# Editing a nanobody against a bAvd-like protein

The target is a bAvd-like domain-containing protein from Campylobacterales.

Target sequence: MNNENLVIIEKYETFINYTYPMLQNIPRRHGVLKQKIIEIVFTQQELFYKALKSNQKSKLYEADAGLAAIRFYLRFLSNSKAKIMSKKQHQTAEMILAQVGGILNSWIKGK

Starting nanobody, numbered sequentially along the chain: QVQLQESGGGLVQAGGSLRLSCAASGNLESLLLVGWYRQAPGKEREFVAAIATRGVTFYADSVKGRFTISRDNAKNTVYLQMNSLKPEDTAVYYCASPDDEYWGQGTQVTVSS

Here is the predicted structure of the unmutated complex.
């Protein structure tokens, strides 16, 4: 396995580990949103594995679209009145995703 | 609760190198991420680099290739090796866990042209 391929998986794993406790703290009154966000966050790792196992560029674009959805939800959580994610936590989560996205973008451009 | 203390700042010429230290008062491994942040006068605090418990590293684009973050669990310390320093790297540097609500006093890095 390419060392760079392992790097994207490890960086995204760090994202899951960092954000999951915050997602668990989403109030029960927002349970539908909580379930949807958690599902999207975990599904993203599958999208990366599918992109790594496939020669199809479409799998890379699917993974990229998944990252965009996750970035939207992070901003939503950071801006919500419930303050589920602090400004520092949001900046950290975005920094992790930016580096994951940078690796993916280089793959899209190089394939 | 793990306390983090910065040290190692100073005055250096452009192109030079400096190593910052972030010493933990408790078990460093209990922190998922430890990071370096910096704040220049009149600017917002910005992310510089971070390292996870399992050694995965993260860098801001502005420092990638010039700075290296590392950890030494035996010494309970995180390091930031800063090479090819530029005047725009001048700032107070802080180490912190992203979950920590408090910032220390930081360590001043000044890069002269």
């Amino acid at each position: 396995m390419n060392n760079e391929n392992l790097v994207i998986i490890e960086k995204y794993e760090t994202f899951i580990n960092y954000t999951y406790p915050m997602l668990q703290n989403i109030p029960r009154r927002h349970g539908v949103l909580k379930q949807k966000i958690i599902e999207i966050v975990f599904t993203q790792q599958e999208l990366f594995y599918k992109a790594l196992k496939s020669n199809q560029k479409s799998k890379l674009y699917e993974a990229d679209a998944g990252l965009a959805a996750i970035r939207f939800y992070l901003r939503f959580l950071s801006n919500s009145k419930a303050k589920i994610m602090s400004k520092k936590q949001h900046q950290t989560a975005e920094m992790i995703l930016a580096q994951v996205g940078g690796i993916l973008n280089s793959w899209i451009k190089g394939k | 609760q793990v306390q983090l203390q910065e040290s190692g700042g100073g005055l250096v010429q452009a192109g030079g190198s400096l190593r910052l230290s972030c010493a933990a008062s408790g078990n460093l491994e209990s922190l998922l991420l430890v990071g370096w942040y910096r704040q220049a006068p009149g600017k917002e605090r910005e992310f510089v680099a971070a390292i996870a418990t399992r050694g995965v590293t993260f860098y801001a684009d502005s420092v990638k290739g010039r700075f290296t973050i590392s950890r030494d669990n035996a010494k309970n310390t995180v390091y930031l090796q800063m090479n090819s320093l530029k005047p725009e790297d001048t700032a107070v540097y802080y180490c912190a866990s992203p979950d920590d609500e408090y910032w220390g006093q930081g360590t001043q890095v000044t890069v002269s042209s």

All structures and binding outcomes described here are computational predictions, and none has been measured.

## Step 1: E29S

The edit E29S leaves predicted binding about where it was. Position 29 lies in the nanobody's CDR1 loop, and neither glutamate nor serine holds a steady contact with the target there. Removing a negative charge that has no partner appears to matter little, and the starting design remains the current lead.

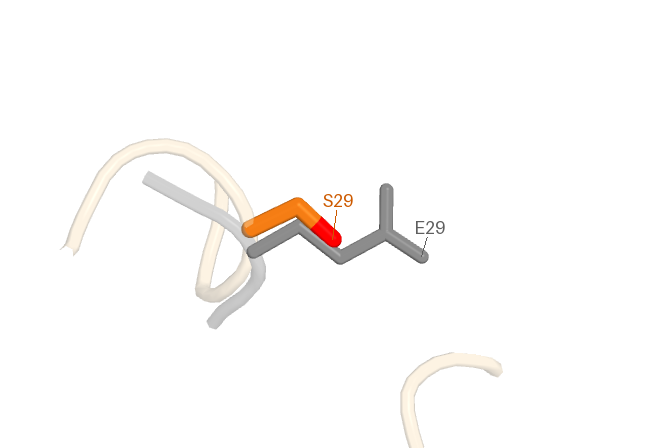
Close-up of E29S, with the old side chain in gray and the new one in orange; target residues, blue in these close-ups, are too distant to appear here. These views use one predicted model apiece and draw its polar contacts as dashes; some don't hold up in repeat predictions, and the text doesn't count them.

## Step 2: R54P/F58W/E101H

Together, R54P/F58W/E101H underperform the current lead by a wide margin in silico. Before the edits, Arg54 in CDR2 forms a salt bridge with target Glu13, while Phe58 in the same loop lies against target Lys11, Thr14, Met95, Ile96 and Gln99. Glu101 in CDR3 only grazes target Lys88.

The variant cannot be placed reliably on the target, so its contacts are unknown. Proline cannot keep the salt bridge and restricts the backbone, and tryptophan may be too large for the space around Phe58. No single edit can be blamed, and all three are dropped.

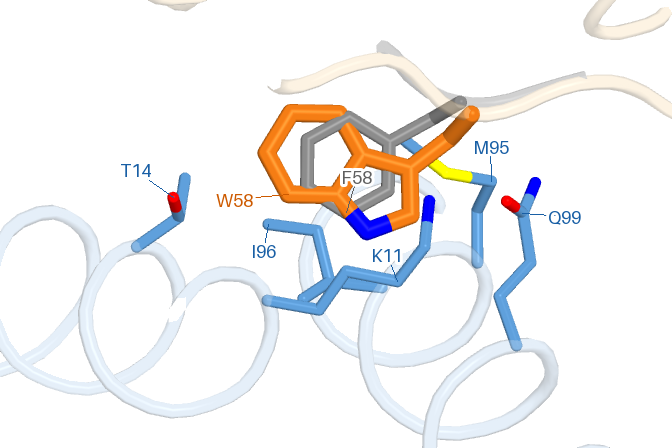
F58W, with the variant laid onto the earlier pose, beside target Lys11, Thr14, Met95, Ile96 and Gln99.

## Step 3: Y59H

With Y59H, the computed outcome is essentially unchanged. Tyr59 in CDR2 hydrogen-bonds to target Gln99 through its backbone, and histidine does the same. A main-chain bond can survive a change of side chain, which probably explains the indifference. The current lead keeps Tyr59.

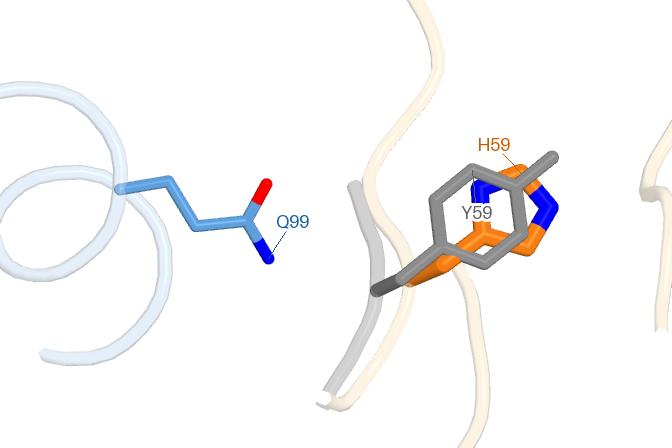
Y59H shown with target Gln99.

## Step 4: P98G

P98G is computed to be favorable. Pro98 in CDR3 rests against target Tyr18 and Thr92, and glycine trades that packing for a backbone hydrogen bond to Tyr18. Nearby in the nanobody, Asp100 gains a salt bridge with target Lys88, Glu101 a hydrogen bond to target Ser86, and Tyr102 a backbone hydrogen bond to Lys88. In CDR1, Leu33 loses its contact with Tyr18.

Proline's ring restricts the main chain and leaves it without an amide hydrogen. Removing the ring plausibly lets CDR3 settle into a shape with more polar partners. This variant becomes the current lead.

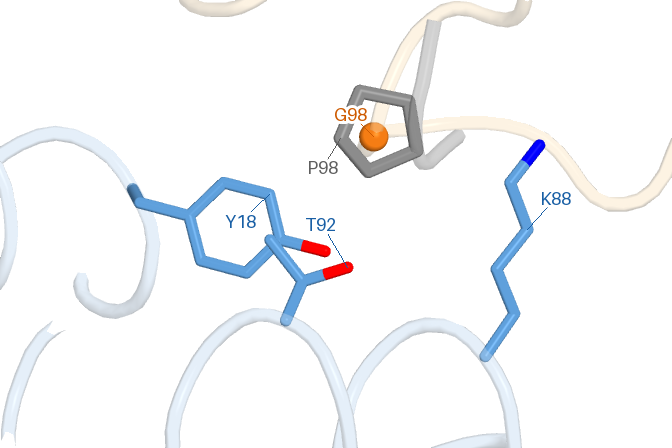
P98G among target Tyr18, Lys88 and Thr92.

## Step 5: E101K

The charge reversal E101K underperforms in silico. Glu101 in CDR3 hydrogen-bonds to target Ser86, whereas lysine finds no lasting partner. The nanobody also loses the hydrogen bond from Tyr37 to target Thr92, along with the backbone bonds from Ser97 and Asp100 to target Lys88. A new backbone bond from Gly98 to Thr92 and packing between Asp100 and Lys88 evidently do not compensate.

A positive charge may sit poorly so near the target's Lys88, unsettling the surrounding loop. Glu101 stays.

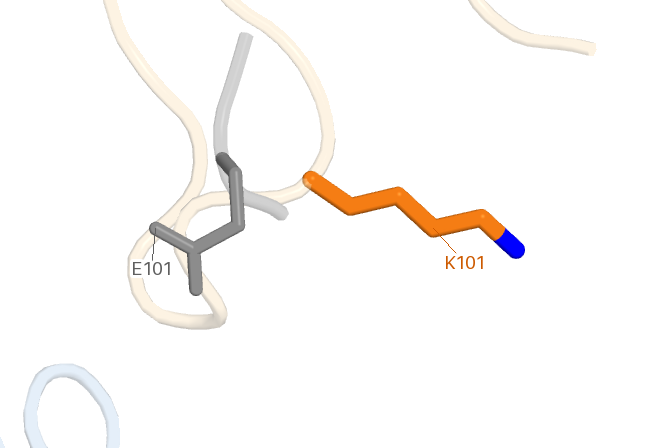
E101K, with the old binder laid onto the new pose and no target residue near enough to be drawn.

## Step 6: F58M

Computation finds F58M unfavorable. Methionine at this CDR2 position still reaches target Met95, Ile96 and Gln99, but it loses phenylalanine's contacts with Lys11 and Thr14. Both side chains are hydrophobic, so the difference is probably one of shape. A broad, rigid ring can span two helical stretches of the target, while the slender, flexible methionine covers only one. The current lead retains Phe58.

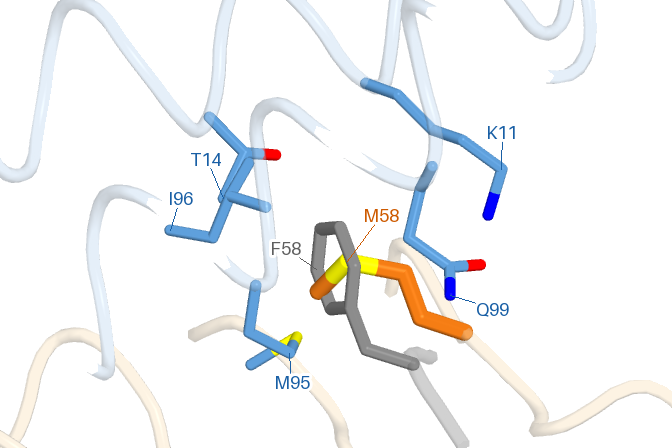
F58M with target Lys11, Thr14, Met95, Ile96 and Gln99.

## Step 7: G98R

G98R is computed to be strongly unfavorable. Gly98 in CDR3 makes a backbone hydrogen bond to target Tyr18, but the arginine variant yields no trustworthy bound structure. One possible reason is that a long, positively charged side chain is hard to accommodate beside Tyr18 and near the target's own Lys88. The edit is discarded.

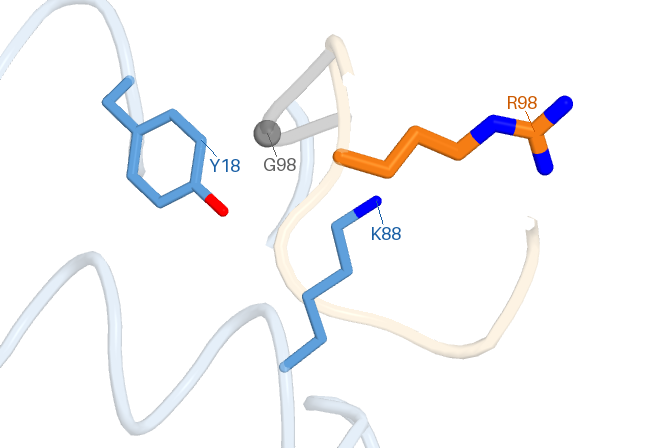
G98R, with the variant laid onto the earlier pose, near target Tyr18 and Lys88.

## Step 8: L32M/F58P/Y59N

In silico, L32M/F58P/Y59N heavily underperforms the current lead. Leu32 in CDR1 had rested on target Asn17 and Tyr18, Phe58 had covered its patch around target Met95, and the backbone of Tyr59 had bonded to target Gln99. How the edited nanobody would sit on the target is uncertain.

Proline at 58 is a reasonable suspect, since it removes the aromatic ring and constrains the backbone between Thr57 and residue 59, both main-chain bonding sites of the nanobody. The three effects cannot be separated, however, and none of the edits is kept.

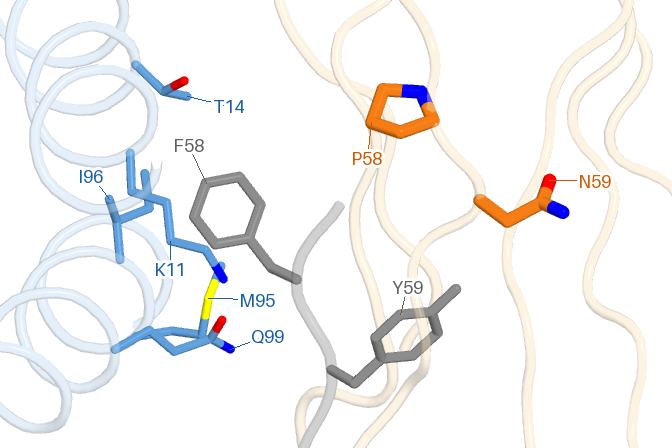
F58P and Y59N, with the variant laid onto the earlier pose, facing target Lys11, Thr14, Met95, Ile96 and Gln99.

## Step 9: E101D

The E101D variant outperforms the current lead in silico. Aspartate keeps both the negative charge and the hydrogen bond to target Ser86, using a side chain one methylene shorter. Elsewhere, the nanobody's Arg45 gains a backbone hydrogen bond to target Gln91.

The shorter acid may hold the same partner with less flexibility or allow a small shift in the fit, though the contacts do not settle this. Asp101 is carried forward.

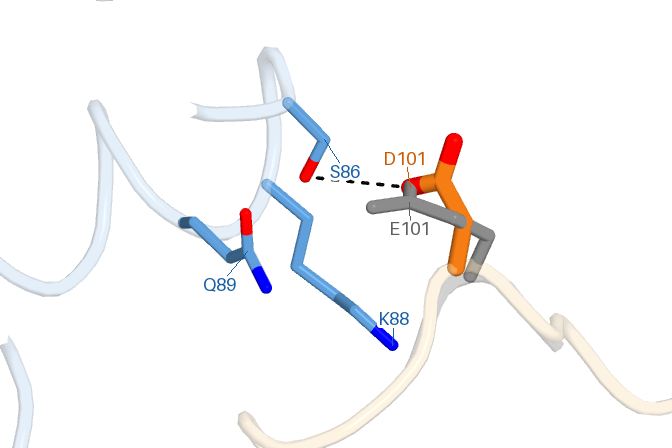
E101D beside target Ser86, Lys88 and Gln89.

## Step 10: G98L

G98L is favorable by computation. In the current lead, Gly98 now only brushes target Tyr18, Met22 and Gln89. Leucine makes the backbone hydrogen bond to Tyr18 and also sets its side chain against target Thr92. The nanobody gains packing from Leu33 to target Thr14 and from Asp99 to Tyr18, while giving up the backbone bonds from Arg45 to target Gln91 and from Tyr102 to target Lys88.

Leucine seems to combine the advantages of its predecessors: it offers nonpolar bulk, as proline did, without locking the backbone. It also lacks arginine's charge. Leu98 joins the current lead.

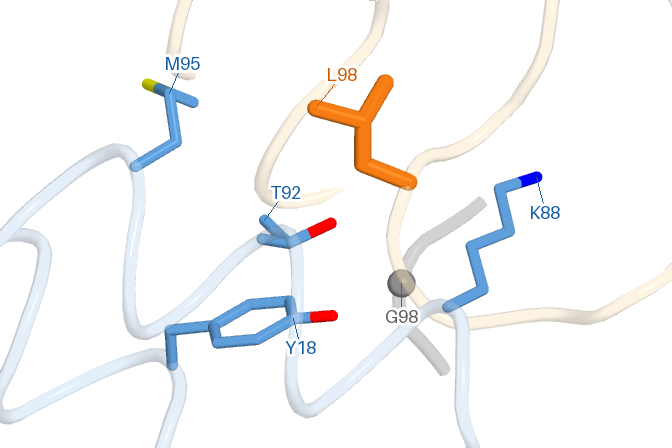
G98L surrounded by target Tyr18, Lys88, Thr92 and Met95.

## Step 11: E29S/L31I/L32F

The three CDR1 edits E29S/L31I/L32F together outperform the current lead in silico. Positions 29 and 31 have no steady hold on the target before or after. At 32, leucine touches target Asn17 and Tyr18, and phenylalanine extends that footprint to Thr14. The nanobody's Leu33 lets go of Thr14, and its Asp99 lets go of Tyr18.

The wider aromatic surface is a plausible source of the gain, especially as E29S alone was neutral in the starting design. Yet L32F is not tested alone, and Ile31 could help shape the loop, so the credit belongs to the set. All three are carried forward.

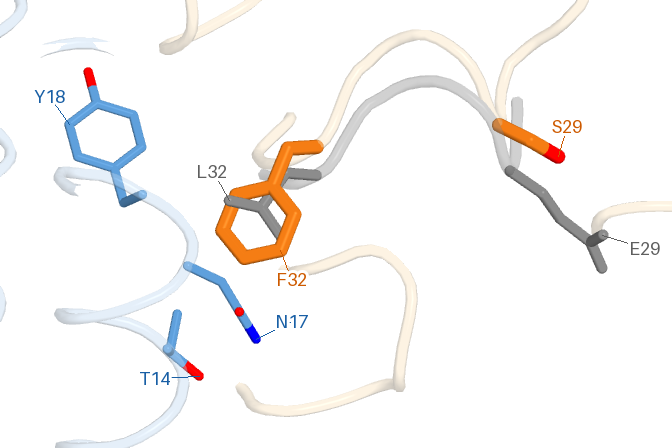
L32F and E29S, shown with target Thr14, Asn17 and Tyr18.

## Step 12: A52F/F58D/Y102N

The combination A52F/F58D/Y102N is computed to be highly unfavorable. Ala52 in CDR2 and Tyr102 in CDR3 make only glancing contact with target Thr14 and Lys88, respectively, while Phe58 is closely engaged. No dependable complex emerges for the variant.

Aspartate at 58 would put a small, charged group against the nonpolar side chains of target Met95 and Ile96, and phenylalanine at 52 might crowd Thr14. These remain conjectures about edits made together. The current lead is unchanged.

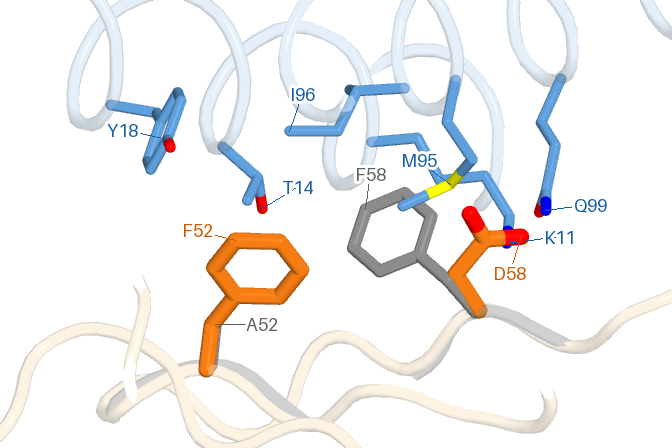
F58D and A52F, with the variant laid onto the earlier pose, near target Lys11, Thr14, Tyr18, Met95, Ile96 and Gln99.

## Step 13: L98R

L98R underperforms severely in silico. Leu98 provides a backbone bond to target Tyr18 and packing against Thr92, whereas the arginine variant has no reliably predicted binding position. Arginine has now fared badly here in two backgrounds. Since leucine fits, the difficulty probably lies in arginine's charge or extra length. Leu98 is retained.

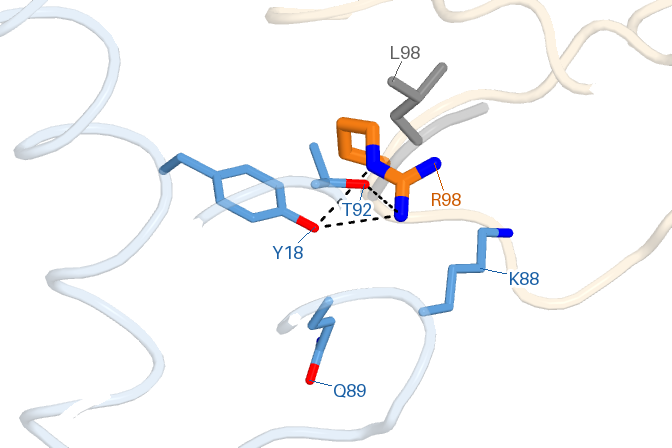
L98R with target Tyr18, Lys88, Gln89 and Thr92.

## Step 14: D99R

For D99R, the computed effect is unfavorable. Asp99 in CDR3 makes a backbone hydrogen bond to target Gln89. Arginine preserves it, adds a hydrogen bond to the backbone of target Asn17, and lies against target Tyr18 and Met22.

The added contacts do not explain the decline. The cost of ordering and partly burying a long, charged side chain may outweigh them, a reminder that more contact need not mean stronger predicted binding. Asp99 stays.

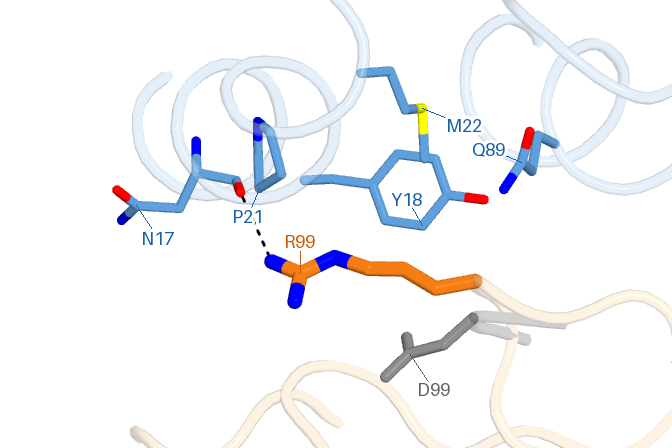
D99R near target Asn17, Tyr18, Pro21, Met22 and Gln89.

## Step 15: Y59V

Y59V is computed to be about neutral. Valine replaces the aromatic ring in CDR2 with a small, branched group, yet the backbone hydrogen bond to target Gln99 persists. The ring appears to add little, and the current lead stands.

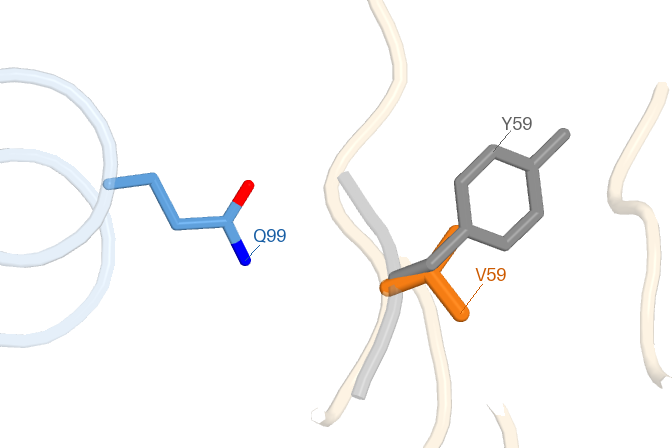
Y59V next to target Gln99.

## Step 16: Y59W

In silico, Y59W performs on a par with the current lead. The larger ring leaves the same backbone bond to target Gln99 and adds no other contact. Tyrosine, histidine, valine and tryptophan all fare alike, which suggests that this position works through its main chain. Tyr59 is kept.

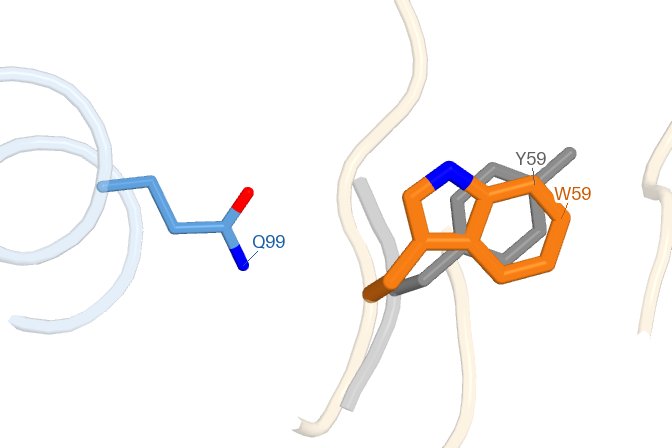
Y59W alongside target Gln99.

## The final design

The best design overall is the one from step 11, carrying E29S/L31I/L32F/P98L/E101D relative to the start. It far outperforms the starting nanobody in silico, and its interface is predicted with confidence.

Final sequence: QVQLQESGGGLVQAGGSLRLSCAASGNLSSIFLVGWYRQAPGKEREFVAAIATRGVTFYADSVKGRFTISRDNAKNTVYLQMNSLKPEDTAVYYCASLDDDYWGQGTQVTVSS

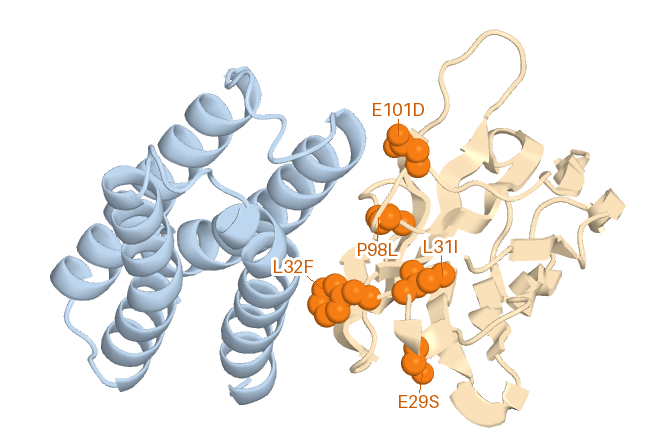
The whole final complex, with the target in pale blue, the binder in pale orange and the side chains that differ from the start as orange spheres.

## What this target wants from a binder

The predictions favor hydrophobic side chains laid across a mostly helical surface. The nanobody's Phe58 spans target Lys11, Thr14, Met95, Ile96 and Gln99, and is preferred to methionine. It is flanked by Val56 on target Glu10 and Lys11, and by framework Phe47 on Met95. In CDR1, Phe32, introduced as part of a set, covers target Thr14, Asn17 and Tyr18, with Leu33 also on Tyr18. In CDR3, position 98 does best with leucine against target Thr92, while framework Trp103 rests on target Lys88.

Main-chain hydrogen bonds supply the polar links in the final model: from nanobody Thr57 to target Lys11, Tyr59 to Gln99, Leu98 to Tyr18, Asp99 to Gln89, and both Ser97 and Asp100 to Lys88. Aspartate is the favored residue among those tried at 99 and 101, although Asp101 is not among the final model's main contacts. Nanobody position 59 accepts varied side chains, and position 29 takes glutamate or serine.

The predictions weigh against positive charge at CDR3 positions 98, 99 and 101, against proline at 98, and against giving up the phenylalanine at 58.